The surface our binder covers lies on a bacterial diguanylate cyclase. It is a patch of strand and helix, with aromatic and aliphatic side chains bordered by acidic ones. The binder is a nanobody, and we number both chains sequentially, without an antibody numbering scheme. Every structure and outcome here is a model's prediction, plausible but untested by experiment.

Here is the target: MEQSRRSGIPMTLLALDLDWFKSINDSLGHQAGDAALRGVADILRARIRRSDRAFRIGGEEFLTFLYGADAERGRQIAEDLRNAVASKPLVPGRPITVSIGVAAYSGDQNWEQWLNRCDQNLYGAKAAGRNAVVG

And here is the starting nanobody: QVQLVESGGGLVQAGGSLRLSCAASGSTYSFLLMGWYRQAPGKQRELVATIPIFGLTNYADSVKGRFTISRDNAKNTVYLQMNSLKPEDTAVYYCRHLLYRDGRRYAYWGQGTQVTVSS

Predicted complex (target, then binder):
Amino acid sequence: MEQSRRSGIPMTLLALDLDWFKSINDSLGHQAGDAALRGVADILRARIRRSDRAFRIGGEEFLTFLYGADAERGRQIAEDLRNAVASKPLVPGRPITVSIGVAAYSGDQNWEQWLNRCDQNLYGAKAAGRNAVVG
Amino acid sequence: QVQLVESGGGLVQAGGSLRLSCAASGSTYSFLLMGWYRQAPGKQRELVATIPIFGLTNYADSVKGRFTISRDNAKNTVYLQMNSLKPEDTAVYYCRHLLYRDGRRYAYWGQGTQVTVSS
């Protein structure tokens, strides 16, 4: 059972979505889309700790669980990730960015409520112009 | 299309145990959240237990210490081990799986499996 000692330890979710992913596939082909996904996954893998977990949960979405990170730390990690993706030429000739929703665990009694808050923040980042962190 | 199939229900005497399973078919995606809900006759459907992909479980107070939820991500299957069953646990048990995709949540429900606990 990997149900860690969650009582009293801060935890934060990050929901990441590649910006304009359908457009990348439509204009440059699925190989370019796959390269973008691989590049983002590599950046995630390089920047999270052993206690953290990262999952690809859809075609262009990632969910990252930060064990031991409060809201401020979670936002900092999210901004670092956003900047790292934006600065690396993952697809030649096409800038790649991500939008990120952040939600620190805040006494939620239902895991769906916590995930929903994170999802709402991701939507907010997209609505604010993408390549952004909300939460 | 994702379909959820519950199994493991039945009739059991008070104090007994049952293990419920819910397998997802037709899906290549990992589910963010798997869970069990129940509905007794004349009552509203209530949460029993949930287990997100990162493994931190949550239980209704009424089943805490008696029920254990677990998941097998390779099989997209969630389990509910129910111990020390009481007549009050009699209900149709439904699994619910939540898939997050393209900034949207998709929820899937099983058809339900009857659990009857006799005194």

At the outset, the binder's CDR2 rests on the hydrophobic part of the patch, with F54 against target L13, F55, F65 and W111. CDR1 touches target I57, G58 and W111, while CDR3 reaches the acidic residues E61, E112 and D119. Each candidate carries mutations in the binder and is compared with the current lead, the best design so far.

Candidate I53L is predicted to preserve affinity. Both isoleucine and leucine pack against target F55, so this CDR2 position seems to tolerate moving the branch of its side chain. With nothing gained, we keep the starting design.

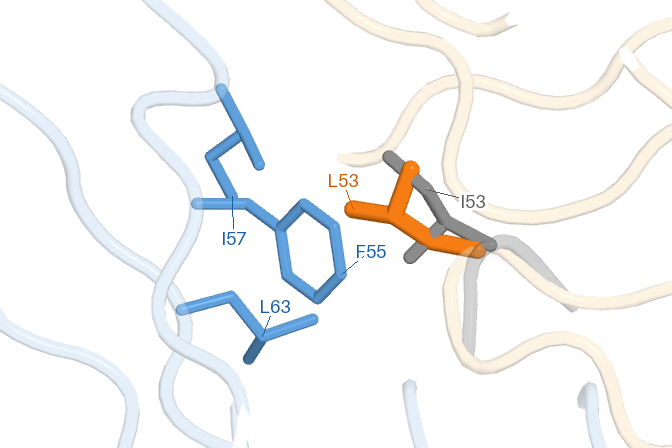
Binder mutation I53L beside target F55, I57 and L63, with the old side chain in gray, the new one in orange and target residues in blue. Only one of the repeated predictions is pictured each time, with dashes for its possible hydrogen bonds; the discussion ignores those that don't recur across predictions.

The R105E candidate is modelled as a worse binder than the current lead. The CDR3 arginine lies against target N116 and hydrogen-bonds to it, whereas with glutamate the model cannot place the binder reliably. A negative charge is probably unwelcome so near target E112 and D119.

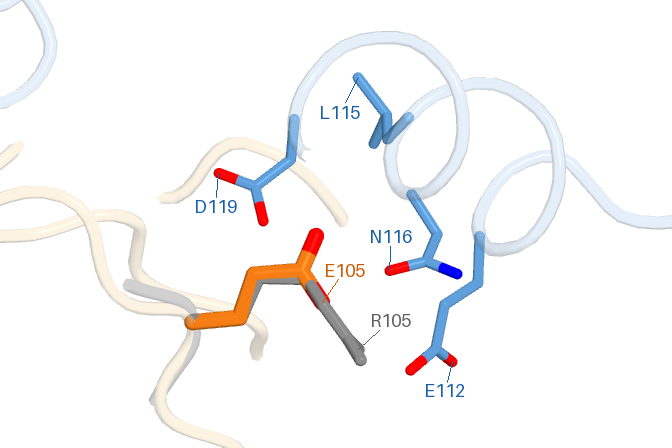
R105E laid onto the earlier pose, near target E112, L115, N116 and D119.

Consider N58D with Y100F. Predicted affinity rises. In CDR2, N58 only grazes target Q109 and W111, while aspartate forms a salt bridge with target R5, despite the like charge of E2 nearby. In CDR3, phenylalanine keeps the tyrosine's packing on target I57 and E61 but gives up its contact with D119, hydrogen bond included. We cannot divide the credit, and both mutations enter the current lead.

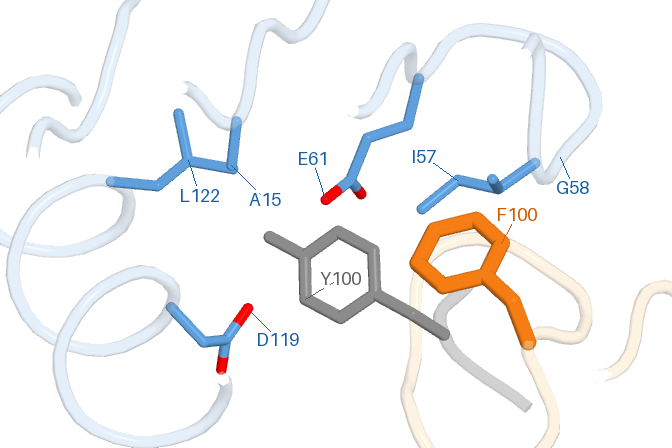
Y100F among target I57, G58, E61 and D119.

Swap in P52D and D102G, and we expect a far weaker binder. In the current lead, P52 of CDR2 sits against target W111, and D102 of CDR3 has no lasting partner. The candidate has no dependable pose. A charge against tryptophan could be costly, and so could a more flexible CDR3, but this pair cannot tell us which matters.

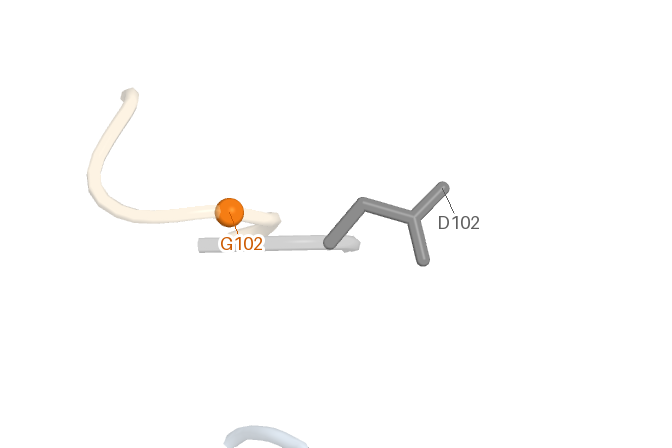
D102G laid onto the earlier pose, with no target residue close enough to draw.

Candidate S30K comes out as roughly neutral for predicted affinity. The CDR1 serine packs against target I57, while lysine just brushes R56 and I57. The longer side chain apparently finds little to do, and we keep serine.

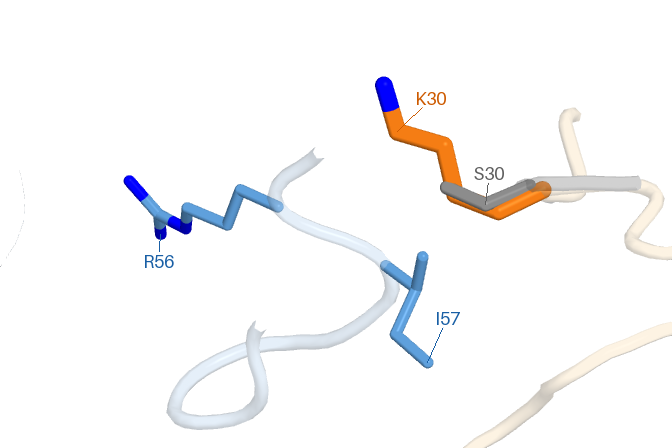
S30K next to target R56 and I57.

The candidate combining L33R and F100I is predicted to bind far worse than the current lead. L33 in CDR1 lies on target W111 and E112, and F100 on I57 and E61. With both replaced, no reliable pose emerges. Arginine may fit poorly in the leucine's space, or isoleucine may fail to stand in for a flat ring.

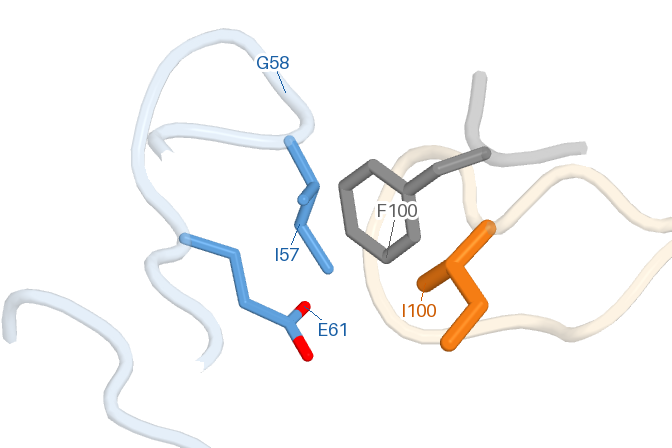
F100I laid onto the earlier pose, beside target I57, G58 and E61.

Now take R96N. Relative to the current lead, computed affinity is raised by a large margin. The arginine, at the base of CDR3, forms a salt bridge with target E112, yet the asparagine has no consistent target contact at all.

What changes is the pose. Binder S30 gains a backbone-to-backbone hydrogen bond with target I57, Y29 gains packing on G58, and L32 moves from I57 to L63. Binder F100 also leaves I57, and now lies along the helix at target E112, L115, N116 and D119. Perhaps the long arginine holds the binder away from a better fit, although that is an inference. This candidate becomes the current lead.

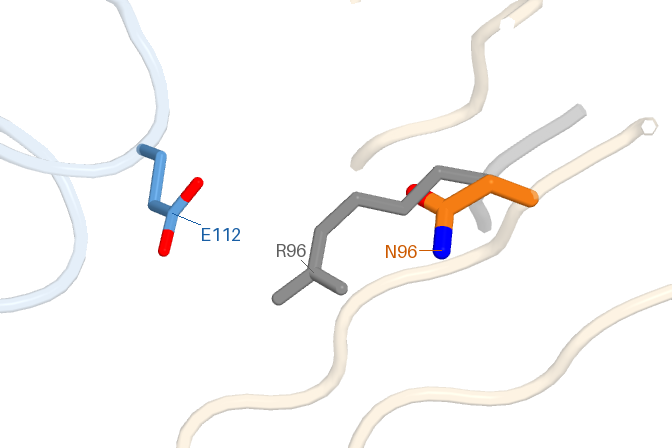
R96N and target E112.

Put in L56V, and the modelled binding weakens. Both residues make a backbone hydrogen bond to target W111, but leucine also packs on F65 and W111, whereas valine touches R5. Binder L32 regains target I57, evidently without compensating. Valine is probably too short to reach the aromatic pair from this spot in CDR2.

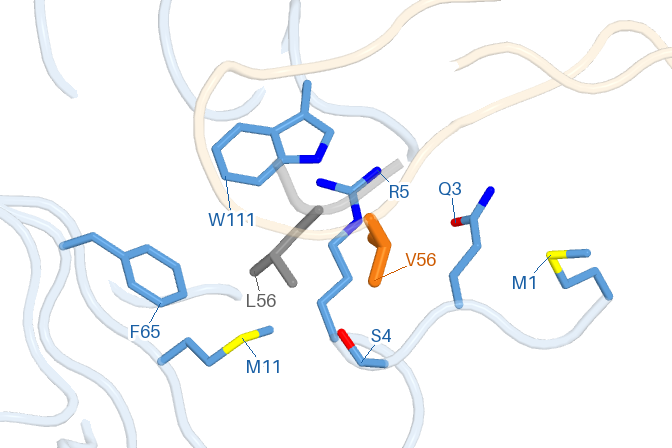
L56V with target R5, M11, F65 and W111 around it.

Candidate L98F is predicted to lower affinity. In CDR3, leucine and phenylalanine both rest against target E112, and binder R105 even gains packing there. The contacts do not explain the loss, though a bulky ring may be a poor neighbor for a carboxylate.

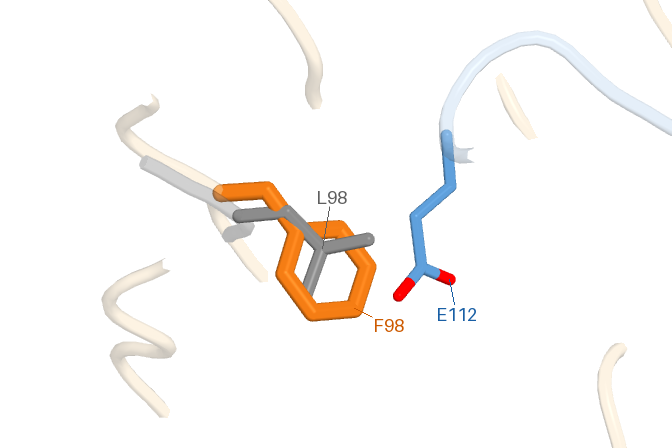
L98F beside target E112.

With F54N and F100R together, the candidate is a far worse binder in the model. In the current lead, F54 nestles among target L13, R53, F55, L63, F65 and W111, while F100 covers the helix from E112 to D119. Replacing both rings with polar side chains leaves no trustworthy pose. Lost hydrophobic packing is the likely reason, though we cannot assign it to either position alone.

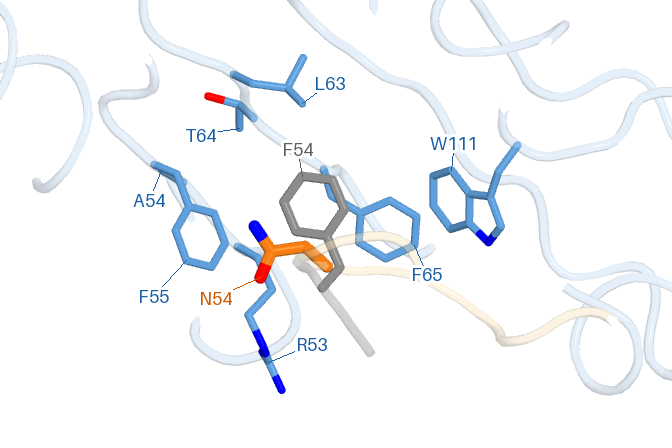
F54N laid onto the earlier pose, among target R53, F55, L63, F65 and W111.

Consider P52G with I53M. Predicted affinity falls steeply. These CDR2 neighbors normally pack on target W111 and F55 respectively, and the candidate has no settled binding position. Glycine removes the proline's ring and frees the backbone, which may loosen the loop, but methionine could contribute too.

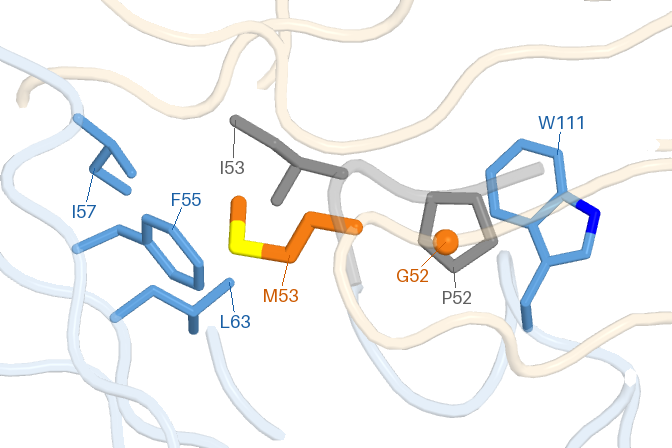
P52G and I53M near target F55, I57, L63 and W111.

Swap in P52Y alone, and we expect a much weaker binder. Where proline lies against target W111, tyrosine leaves the model without a convincing pose. This time the position is isolated. Taken with the aspartate and glycine candidates, it suggests that CDR2 needs proline's compact shape, its rigid backbone, or both.

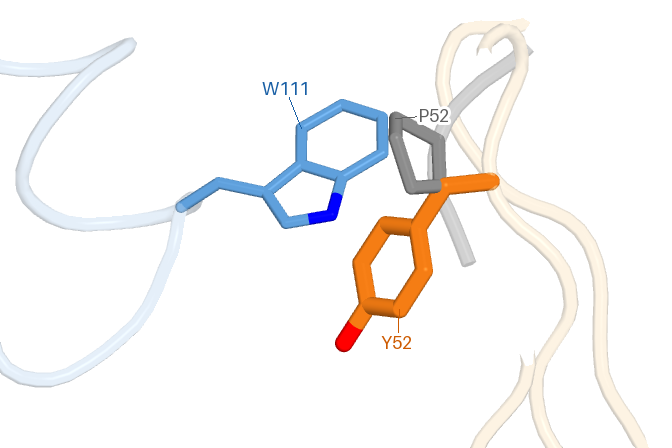
P52Y beside target W111.

Candidate F54Y is computed to reduce affinity. Tyrosine keeps the phenylalanine's contacts with target R53, F55 and F65, but loses L13, L63 and W111. Binder L56 also loses its packing on target F65 and W111. The added hydroxyl probably suits this greasy site poorly, displacing the ring and disturbing its neighbor.

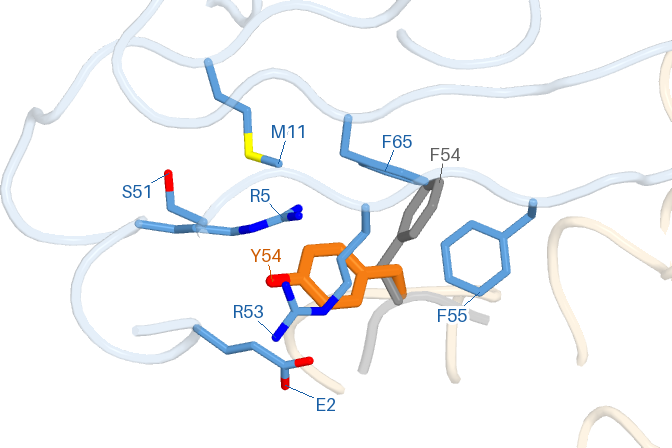
F54Y among target R5, M11, R53, F55 and F65.

The candidate pairing Y29I with F100Y is predicted to be a far worse binder than the current lead. Y29 in CDR1 rests on target G58, and F100 on the helix, but the candidate cannot be placed with confidence. Isoleucine may not cover the glycine as a flat ring does. Tyrosine at 100 is accommodated in the starting design, but may not suit the shifted pose. Either mutation could be responsible.

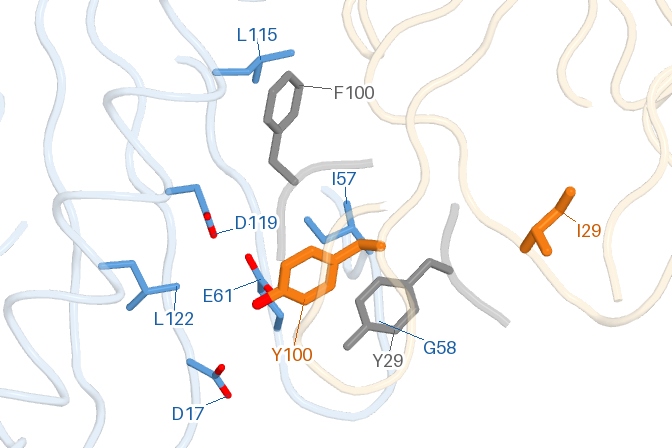
Y29I and F100Y laid onto the earlier pose, near target I57, G58, E61, L115 and D119.

Take D58Y with F100V. Modelled affinity drops sharply. Binder position 58 meets the target only lightly here, whether as aspartate or tyrosine. Valine, however, keeps none of the phenylalanine's packing on target E112, L115, N116 and D119. Binder L33 also loses target E112 and L115, amid some gains elsewhere. The missing ring is a plausible cause, though the two mutations are not separated.

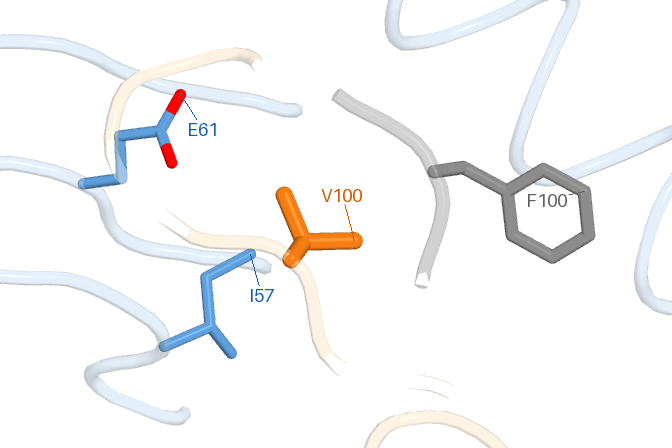
F100V near target I57 and E61, with the old binder laid onto the new pose.

Put in L98Q, and the binder is predicted to end up stronger. Glutamine keeps the leucine's packing on target E112 and adds a hydrogen bond to it. An amide can donate to a carboxylate, which neither leucine nor phenylalanine can do, and that may explain the gain. Elsewhere, binder L32 picks up target I57, L56 picks up M11, and F54 trades R53 and L63 for W114, while L33 loses L115. We carry this mutation forward.

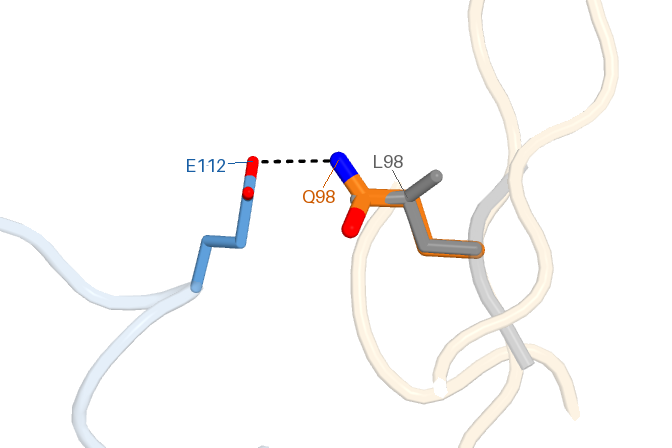
L98Q beside target E112.

That candidate is our best overall. It carries N58D, R96N, L98Q and Y100F, and is predicted to bind far better than the start, with a confidently modelled interface.

Here is its sequence: QVQLVESGGGLVQAGGSLRLSCAASGSTYSFLLMGWYRQAPGKQRELVATIPIFGLTDYADSVKGRFTISRDNAKNTVYLQMNSLKPEDTAVYYCNHQLFRDGRRYAYWGQGTQVTVSS

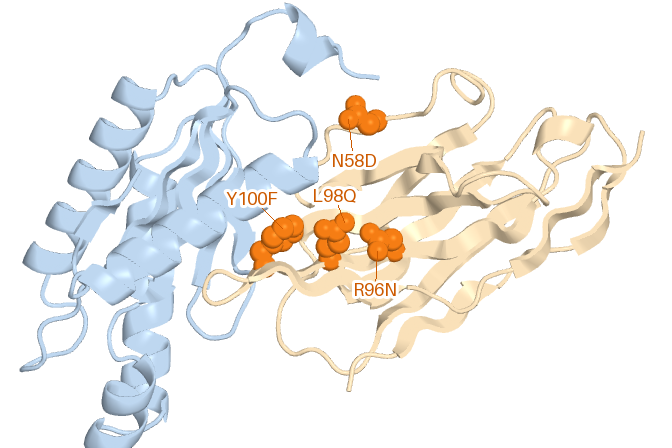
The whole final complex, with the target in pale blue, the binder in pale orange and the side chains that differ from the start as orange spheres.

So what does this target want from a binder? The predictions favor a hydrophobic CDR2 over target F55, F65 and W111. That means proline at 52, isoleucine or leucine at 53, phenylalanine without a hydroxyl at 54, and leucine's reach at 56. Beside them, binder D58 pairs with target R5. In CDR1, Y29, L32 and L33 supply packing, and the backbone of S30 bonds to target I57.

Along the target's acidic helix, the predictions favor phenylalanine at binder position 100, although it is only ever changed alongside another residue. They also favor glutamine at 98 and arginine at 105, both engaging target E112 in the final design, where binder D102 pairs with target K126 and the backbone of G103 and R104 bonds to target D119.

They argue against replacing P52, shortening L56, or putting a ring at 98 or an acid at 105. And at 96 they prefer a small, neutral asparagine to arginine, so a salt bridge is not always worth keeping when the binder may sit better without it.